# Fitting a minibinder to a Streptomyces HEPN domain

The chemical problem at this site is that greasy and charged side chains lie side by side. The target, a SAV-6107-like HEPN domain-containing protein from Streptomyces, offers a helical surface where isoleucine, methionine and alanine sit among carboxylates and arginines. A binder has to cover the hydrocarbon while leaving each charge either solvated or paired.

The target sequence: MDHEHWLRGQRLEACRALLAAYDEYAIAASMLTRALEREVEGSRDIGHAFGQAVSAFRNAYWQVRLVGSADVREHASRLRRHFEDHKDCVDQWLDAVLSMQGATIASARAEEERLRVQLGELHDAFMETASRAVSERPANA

The starting minibinder, 75 residues long: SEFERLERGARIIMSSVRSGNISAEEAEEFKRIAREAAPEDRAVLRNIYRLVSRSRFRGNPYFESVLDVLEEALR

This is the structural model for those sequences.
Amino acid sequence: MDHEHWLRGQRLEACRALLAAYDEYAIAASMLTRALEREVEGSRDIGHAFGQAVSAFRNAYWQVRLVGSADVREHASRLRRHFEDHKDCVDQWLDAVLSMQGATIASARAEEERLRVQLGELHDAFMETASRAVSERPANA
Amino acid sequence: SEFERLERGARIIMSSVRSGNISAEEAEEFKRIAREAAPEDRAVLRNIYRLVSRSRFRGNPYFESVLDVLEEALR
């Protein structure tokens, strides 16, 4: 009883932490991309928040890997991969702005929009999977 | 400066959600920012709304008032 209750608590917290880290990333990334749309670097504070959010997401992802059910881990893995693709795209866009490479700027901006939509869909799928997993009783595992 | 205000608003919310608390002064500042936000800021506000709504702490009316303003701004 106490061990099963503790494990469900750990799973709930891991999923909540990943969802919170995702939301903070989405805020920081949208602030940074707002600056990049104006072809400026963004403030140091925006850049720091973006880096912090990336680290927090990666840490929260590993917690889900440690305690999550197989289904939750699978959806978290899909979310993590698209998160990394989106982060790399934002980094590429930033680099292009700093290098004043117009064609690369246009390409990165278009790619970011596509990746952002996909990332949002995977976030929604993870949230639904996590909600189901938290609701299930251990005997049904 | 409008960009600086949006950045400040986002930081107020992210810090407040992490701490689980928001002051009346911070809530009023954010609500002004959200009400005055340009249409191109909707994506940022939508992400903020999602964070606050998922992280709500019952018993803090300032978070509830922030949600109300965000819902109006995103309507």

All structures and outcomes here are computed predictions, unverified by experiment.

The binder starts with two helices against the target. On helix 1, F3, L6 and E7 gather around target M31, while M14 and R18 reach target E24. Helix 3 lays V44, N47, I48 and L51 around target I27 and S30, and points R50 and R54 at target D23.

## 1. R50K

The R50K variant's predicted engagement with the target holds about steady. On helix 3, arginine forms a salt bridge with target D23, whereas lysine only grazes it, and binder R54 loses its hydrogen bond to target H123. These links apparently matter little here, and the starting design remains the running best.

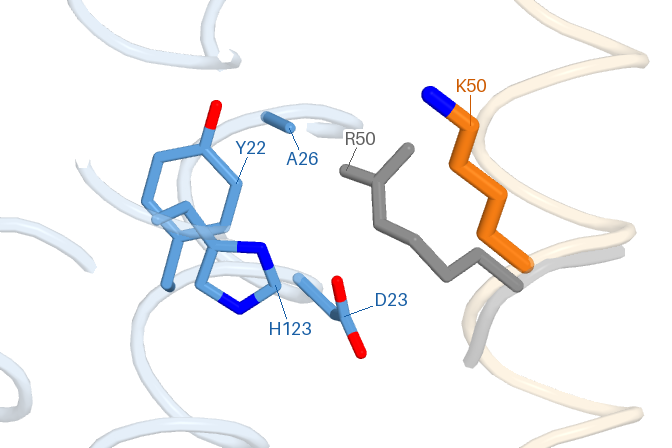
R50K near target Y22, D23, A26 and H123, with the old side chain gray, the new one orange and target residues blue. These views use one predicted model apiece and draw its polar contacts as dashes; the text goes by what most predictions agree on, which may be fewer bonds.

## 2. M14I+R18D

Introducing M14I+R18D into helix 1 sharply decreases predicted affinity. Binder M14 rests on target E24 and I27, and R18 pairs with that glutamate, but the mutant cannot be placed reliably. Aspartate may repel target E24, though its effect cannot be separated from that of isoleucine.

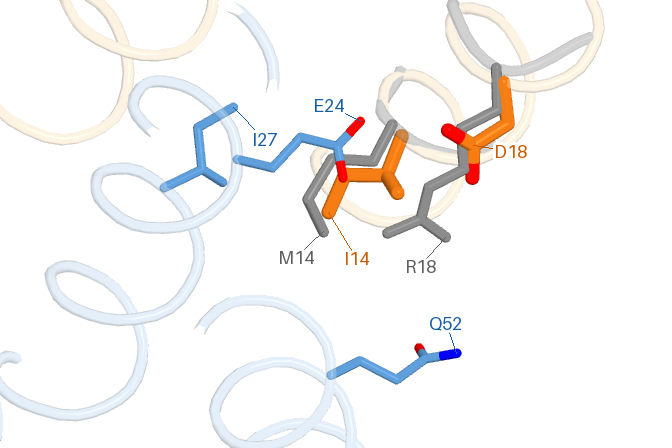
M14I+R18D laid onto the earlier design's pose, near target E24, I27 and Q52.

## 3. A10L

The A10L mutant is expected to bind far less avidly than the running best. This helix 1 alanine just brushes target I27 and M31, and with leucine no trustworthy docking emerges. I suspect there is too little room for the larger side chain.

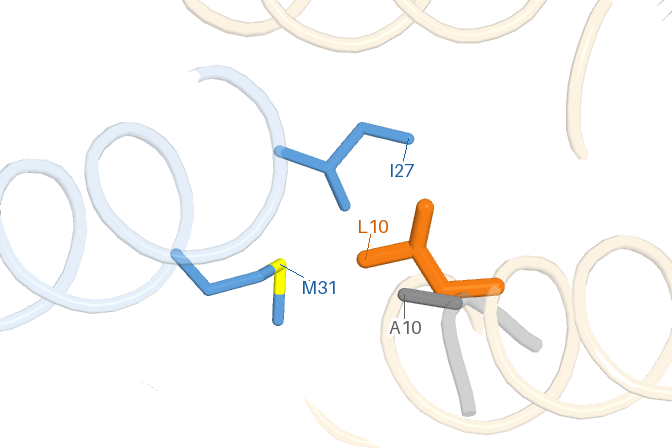
A10L beside target I27 and M31.

## 4. E40N+N47F

Honestly, E40N+N47F looks like a step backward in the prediction. Loop residue E40 only skims target R34, but N47 on helix 3 lies against target A26 and I27, hydrogen bonding to the A26 backbone and to S30. Neither replacement keeps a steady contact, and the binder sits differently. Losing those hydrogen bonds is a plausible cause, although both mutations could contribute.

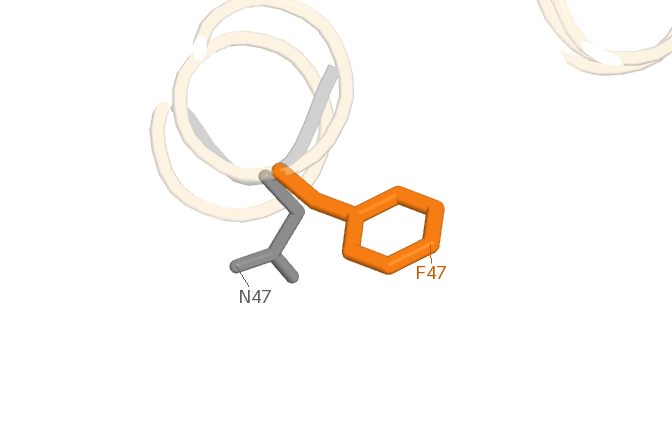
N47F, with the old binder laid onto the new pose.

## 5. E7V

With E7V, modelled binding appears greatly enhanced. The helix 1 glutamate lies on target M31 and I46 and hydrogen bonds to S43, but brings its charge close to target D45. Valine keeps the nonpolar contacts, and binder R54 gains packing against target D23. Relief from charge repulsion probably outweighs the lost hydrogen bond. This candidate becomes the running best.

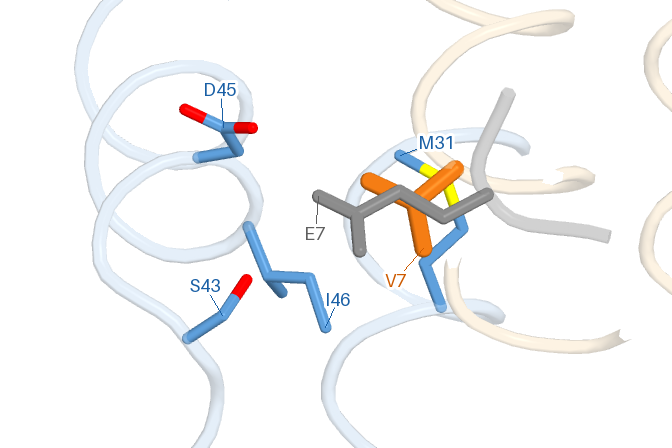
E7V among target M31, S43, D45 and I46.

## 6. R18K

The R18K variant's predicted engagement fades. Both side chains make a salt bridge from helix 1 to target E24, so the contacts do not explain the loss. Arginine's broader charged group may offer better geometry.

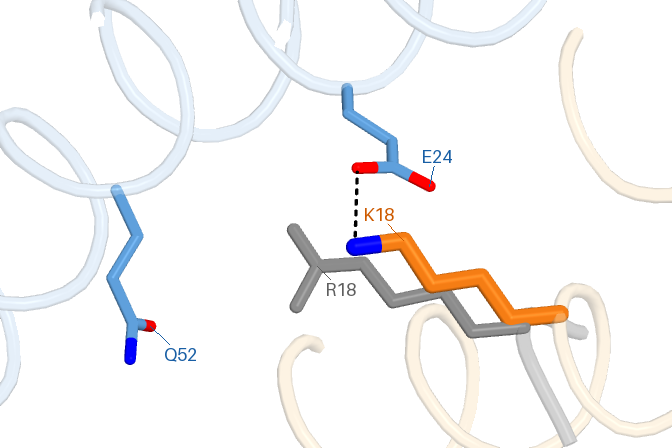
R18K beside target E24 and Q52.

## 7. E40Q

Introducing E40Q into the binder's loop lowers computed affinity. In the running best, E40 meets target R34 through packing, a salt bridge and a backbone hydrogen bond. Glutamine retains only the last, and binder R54 stops packing against target D23. Since the two side chains are similar in size, the missing charge is the likely cause.

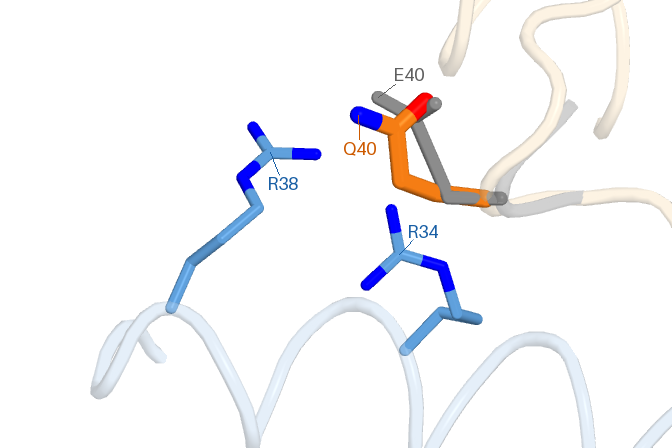
E40Q beside target R34 and R38.

## 8. V44I

The V44I mutant is predicted to bind more avidly than the running best, and replaces it. Either residue sits on helix 3 against target S30 and M31. Isoleucine's extra carbon presumably fills that space better, enough to offset the loss of binder E40's backbone hydrogen bond to target R34.

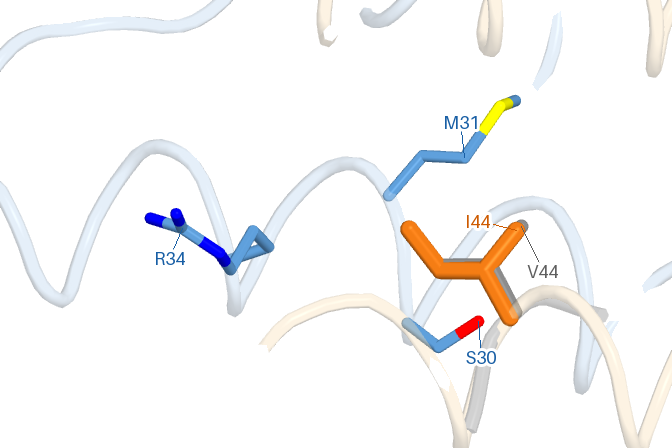
V44I against target S30, M31 and R34.

## 9. V7Y+I44L

As modelled, V7Y+I44L looks like a long step backward. Tyrosine keeps valine's contacts with target M31 and I46 and extends to D45, which binder R11 stops packing against. Leucine stays on target S30 but trades M31 for I27. The ring may displace R11, or leucine may be the poorer shape, and this candidate cannot distinguish the two.

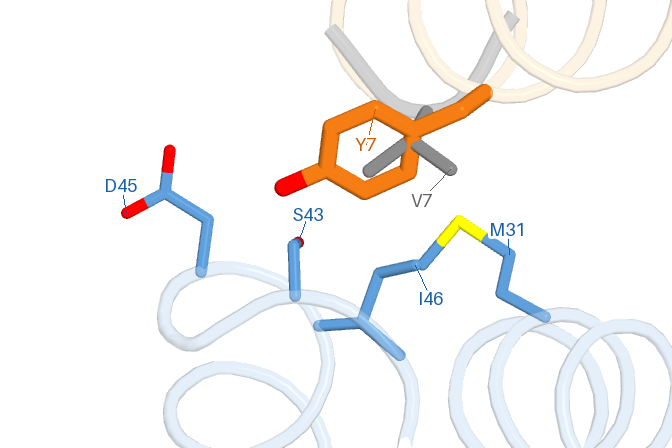
V7Y among target M31, S43, D45 and I46.

## 10. L51R

In the presence of L51R, predicted binding appears greatly diminished. Leucine on helix 3 covers target D23, E24 and I27. Arginine pairs with neither acid and ends up against target R116, positive beside positive, while binder R11 loses its packing on target D45. Despite the nearby acids, this position seems to need a hydrophobic surface.

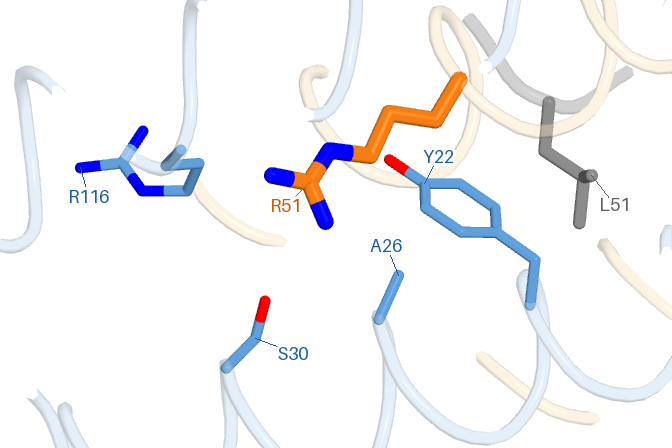
L51R with the old binder laid onto the new pose, near target Y22, A26, S30 and R116.

## 11. V7T+L51F

The V7T+L51F variant's computed engagement stays about level, so neither mutation is kept. Threonine, shaped like valine, still touches target M31 and I46, and phenylalanine adds target A20 to leucine's contacts. Binder E40 regains its backbone hydrogen bond to target R34, while binder R11 loses a salt bridge to target D45. The mutations may each be neutral, or they may cancel.

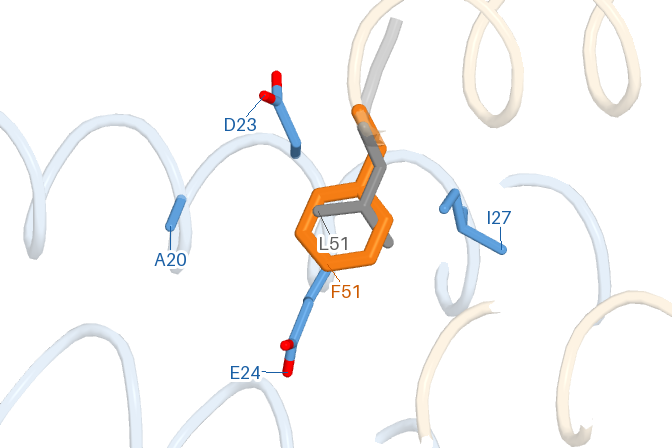
L51F against target A20, D23, E24 and I27.

## 12. F3I

Introducing F3I cuts predicted affinity steeply. Near the start of helix 1, the ring spans target M31, R34, A35 and I46, whereas isoleucine makes only glancing contact with target R34, R38 and I46. Binder L51 picks up target A20, and binder R11 loses its packing on target D45. Hydrophobicity alone seems insufficient without the ring's reach.

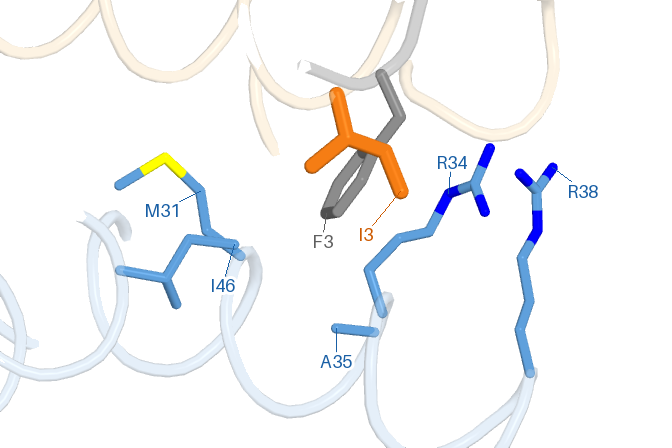
F3I among target M31, R34, A35, R38 and I46.

## 13. M14W

The M14W mutant is expected to bind much less avidly than the running best. Methionine lies on target E24 and I27. Tryptophan hydrogen bonds to E24 and spreads over target A28, M31 and A49, but leaves I27, and binder R11 again loses its packing on target D45. The rigid indole may alter how helix 1 seats, at a cost its added contacts cannot repay.

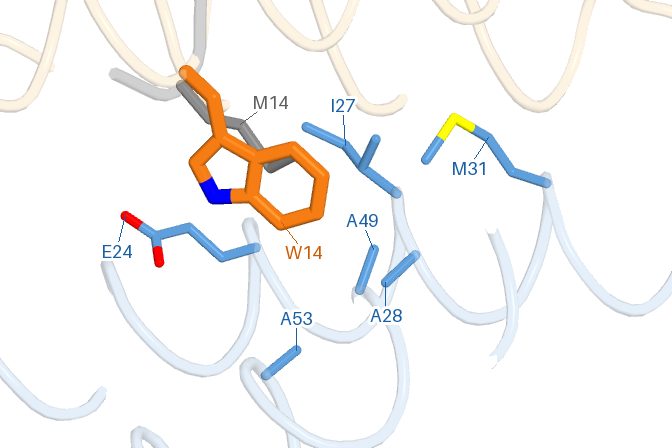
M14W among target E24, I27, A28, M31, A49 and A53.

## 14. N47E

Frankly, N47E looks like a setback in the prediction. Glutamate still lies against target A26 and I27, but the hydrogen bonds to the A26 backbone and S30 disappear, as does binder R50's salt bridge with target D23. Asparagine can donate a hydrogen bond to a backbone carbonyl, which neither glutamate nor the earlier phenylalanine side chain can do, and that probably matters here.

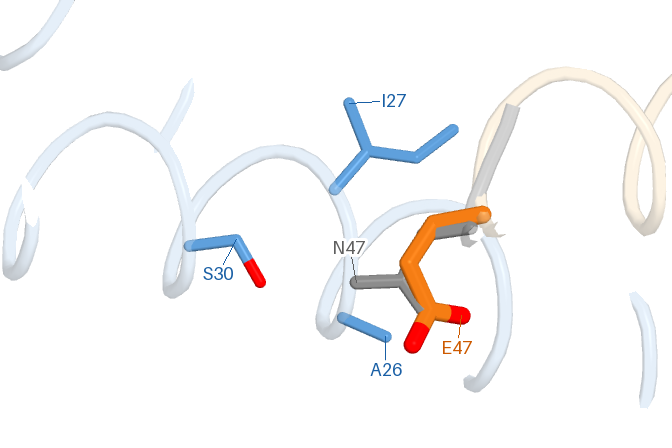
N47E beside target A26, I27 and S30.

## 15. A10P

With A10P, modelled binding appears much weaker. Proline presses on target M31, which alanine only brushes. Binder L6 and R50 gain packing on target R34 and D23 respectively, but binder F3 and V7 both lose target M31, and F3 also loses target I46. Proline lacks the backbone NH that a helix uses, so it likely distorts helix 1.

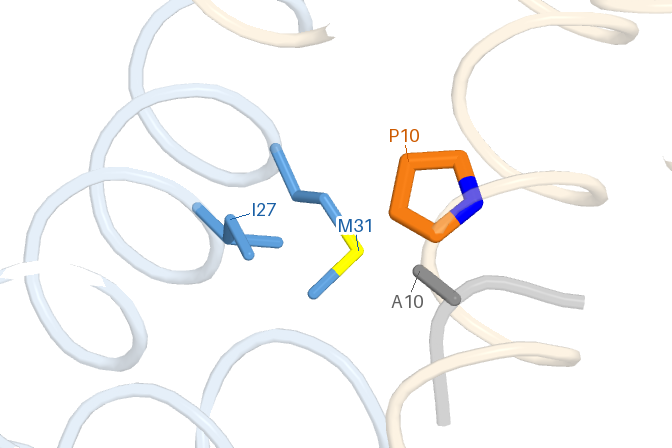
A10P beside target I27 and M31.

## 16. I48V+R54Y

The I48V+R54Y variant's predicted engagement weakens. On helix 3, valine still reaches target I27, while tyrosine exchanges arginine's salt bridge to target D23 and hydrogen bond to H123 for packing on M127. Binder E40 recovers its backbone hydrogen bond to target R34, and binder F3 leaves target M31. Either the lost polar links or thinner coverage of I27 could be responsible.

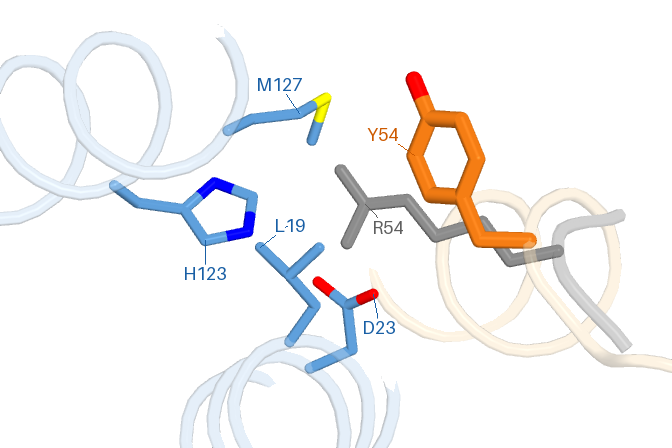
R54Y near target L19, D23, H123 and M127.

## 17. A43I+L51Y

Introducing A43I+L51Y into helix 3 increases predicted affinity, and both mutations are kept. Alanine scarcely reaches target S30, whereas isoleucine lies against S30, R34 and R116. Tyrosine preserves leucine's contacts, adds target A20 and hydrogen bonds to target E24. Binder F3 trades target M31 for R38, binder D41 gains a salt bridge to that arginine, and binder E40 regains its backbone hydrogen bond to target R34. Both mutations plausibly help, but neither is tested alone.

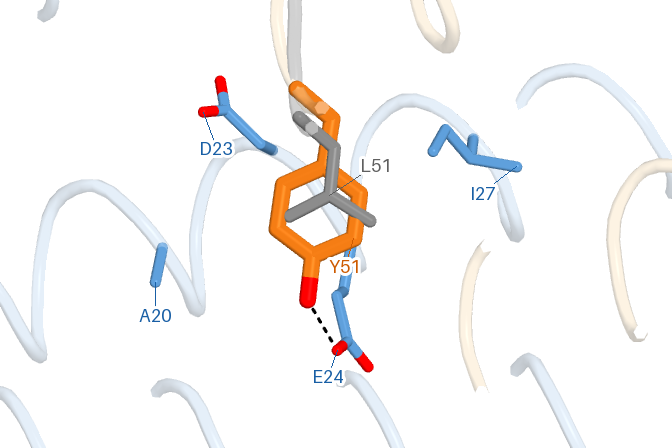
L51Y against target A20, D23, E24 and I27.

## The final design and what the target wants

The overall best is candidate 17, carrying E7V+A43I+V44I+L51Y. It is predicted to bind far better than the start, with a confidently modelled interface.

Its sequence: SEFERLVRGARIIMSSVRSGNISAEEAEEFKRIAREAAPEDRIILRNIYRYVSRSRFRGNPYFESVLDVLEEALR

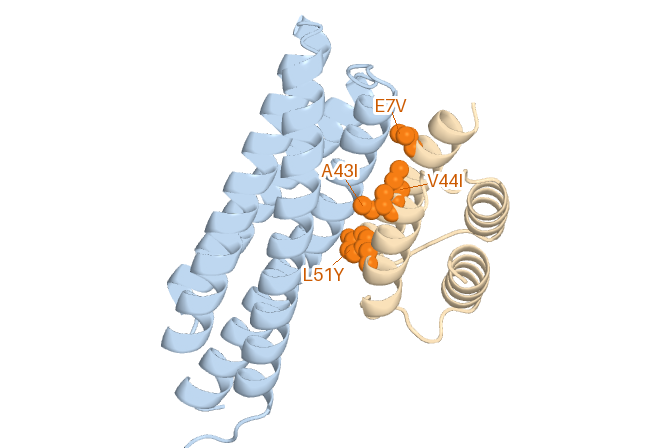
The final complex, with the target pale blue, the binder pale orange and side chains that differ from the start as orange spheres.

The predictions favor a closely fitted hydrophobic cover over target I27, M31 and I46. On binder helix 1, that means an aromatic ring at position 3, a compact uncharged residue at 7, alanine at 10 and flexible methionine at 14. On helix 3, they favor isoleucine at 44 and retaining it at 48, with asparagine at 47 to hydrogen bond to the target helix. Position 51 accommodates leucine or an aromatic ring, and fares best as tyrosine together with isoleucine at 43.

Around that core, the predictions favor complementary charges: binder R18 facing target E24, binder R50 and R54 facing target D23, and binder E40 and D41 facing target R34 and R38. Lysine is tolerated at binder position 50 but costs something at 18. They argue against an acid beside target D45, arginine at binder position 51, proline within helix 1, and extra bulk at binder positions 10 and 14, even when that bulk touches more of the target.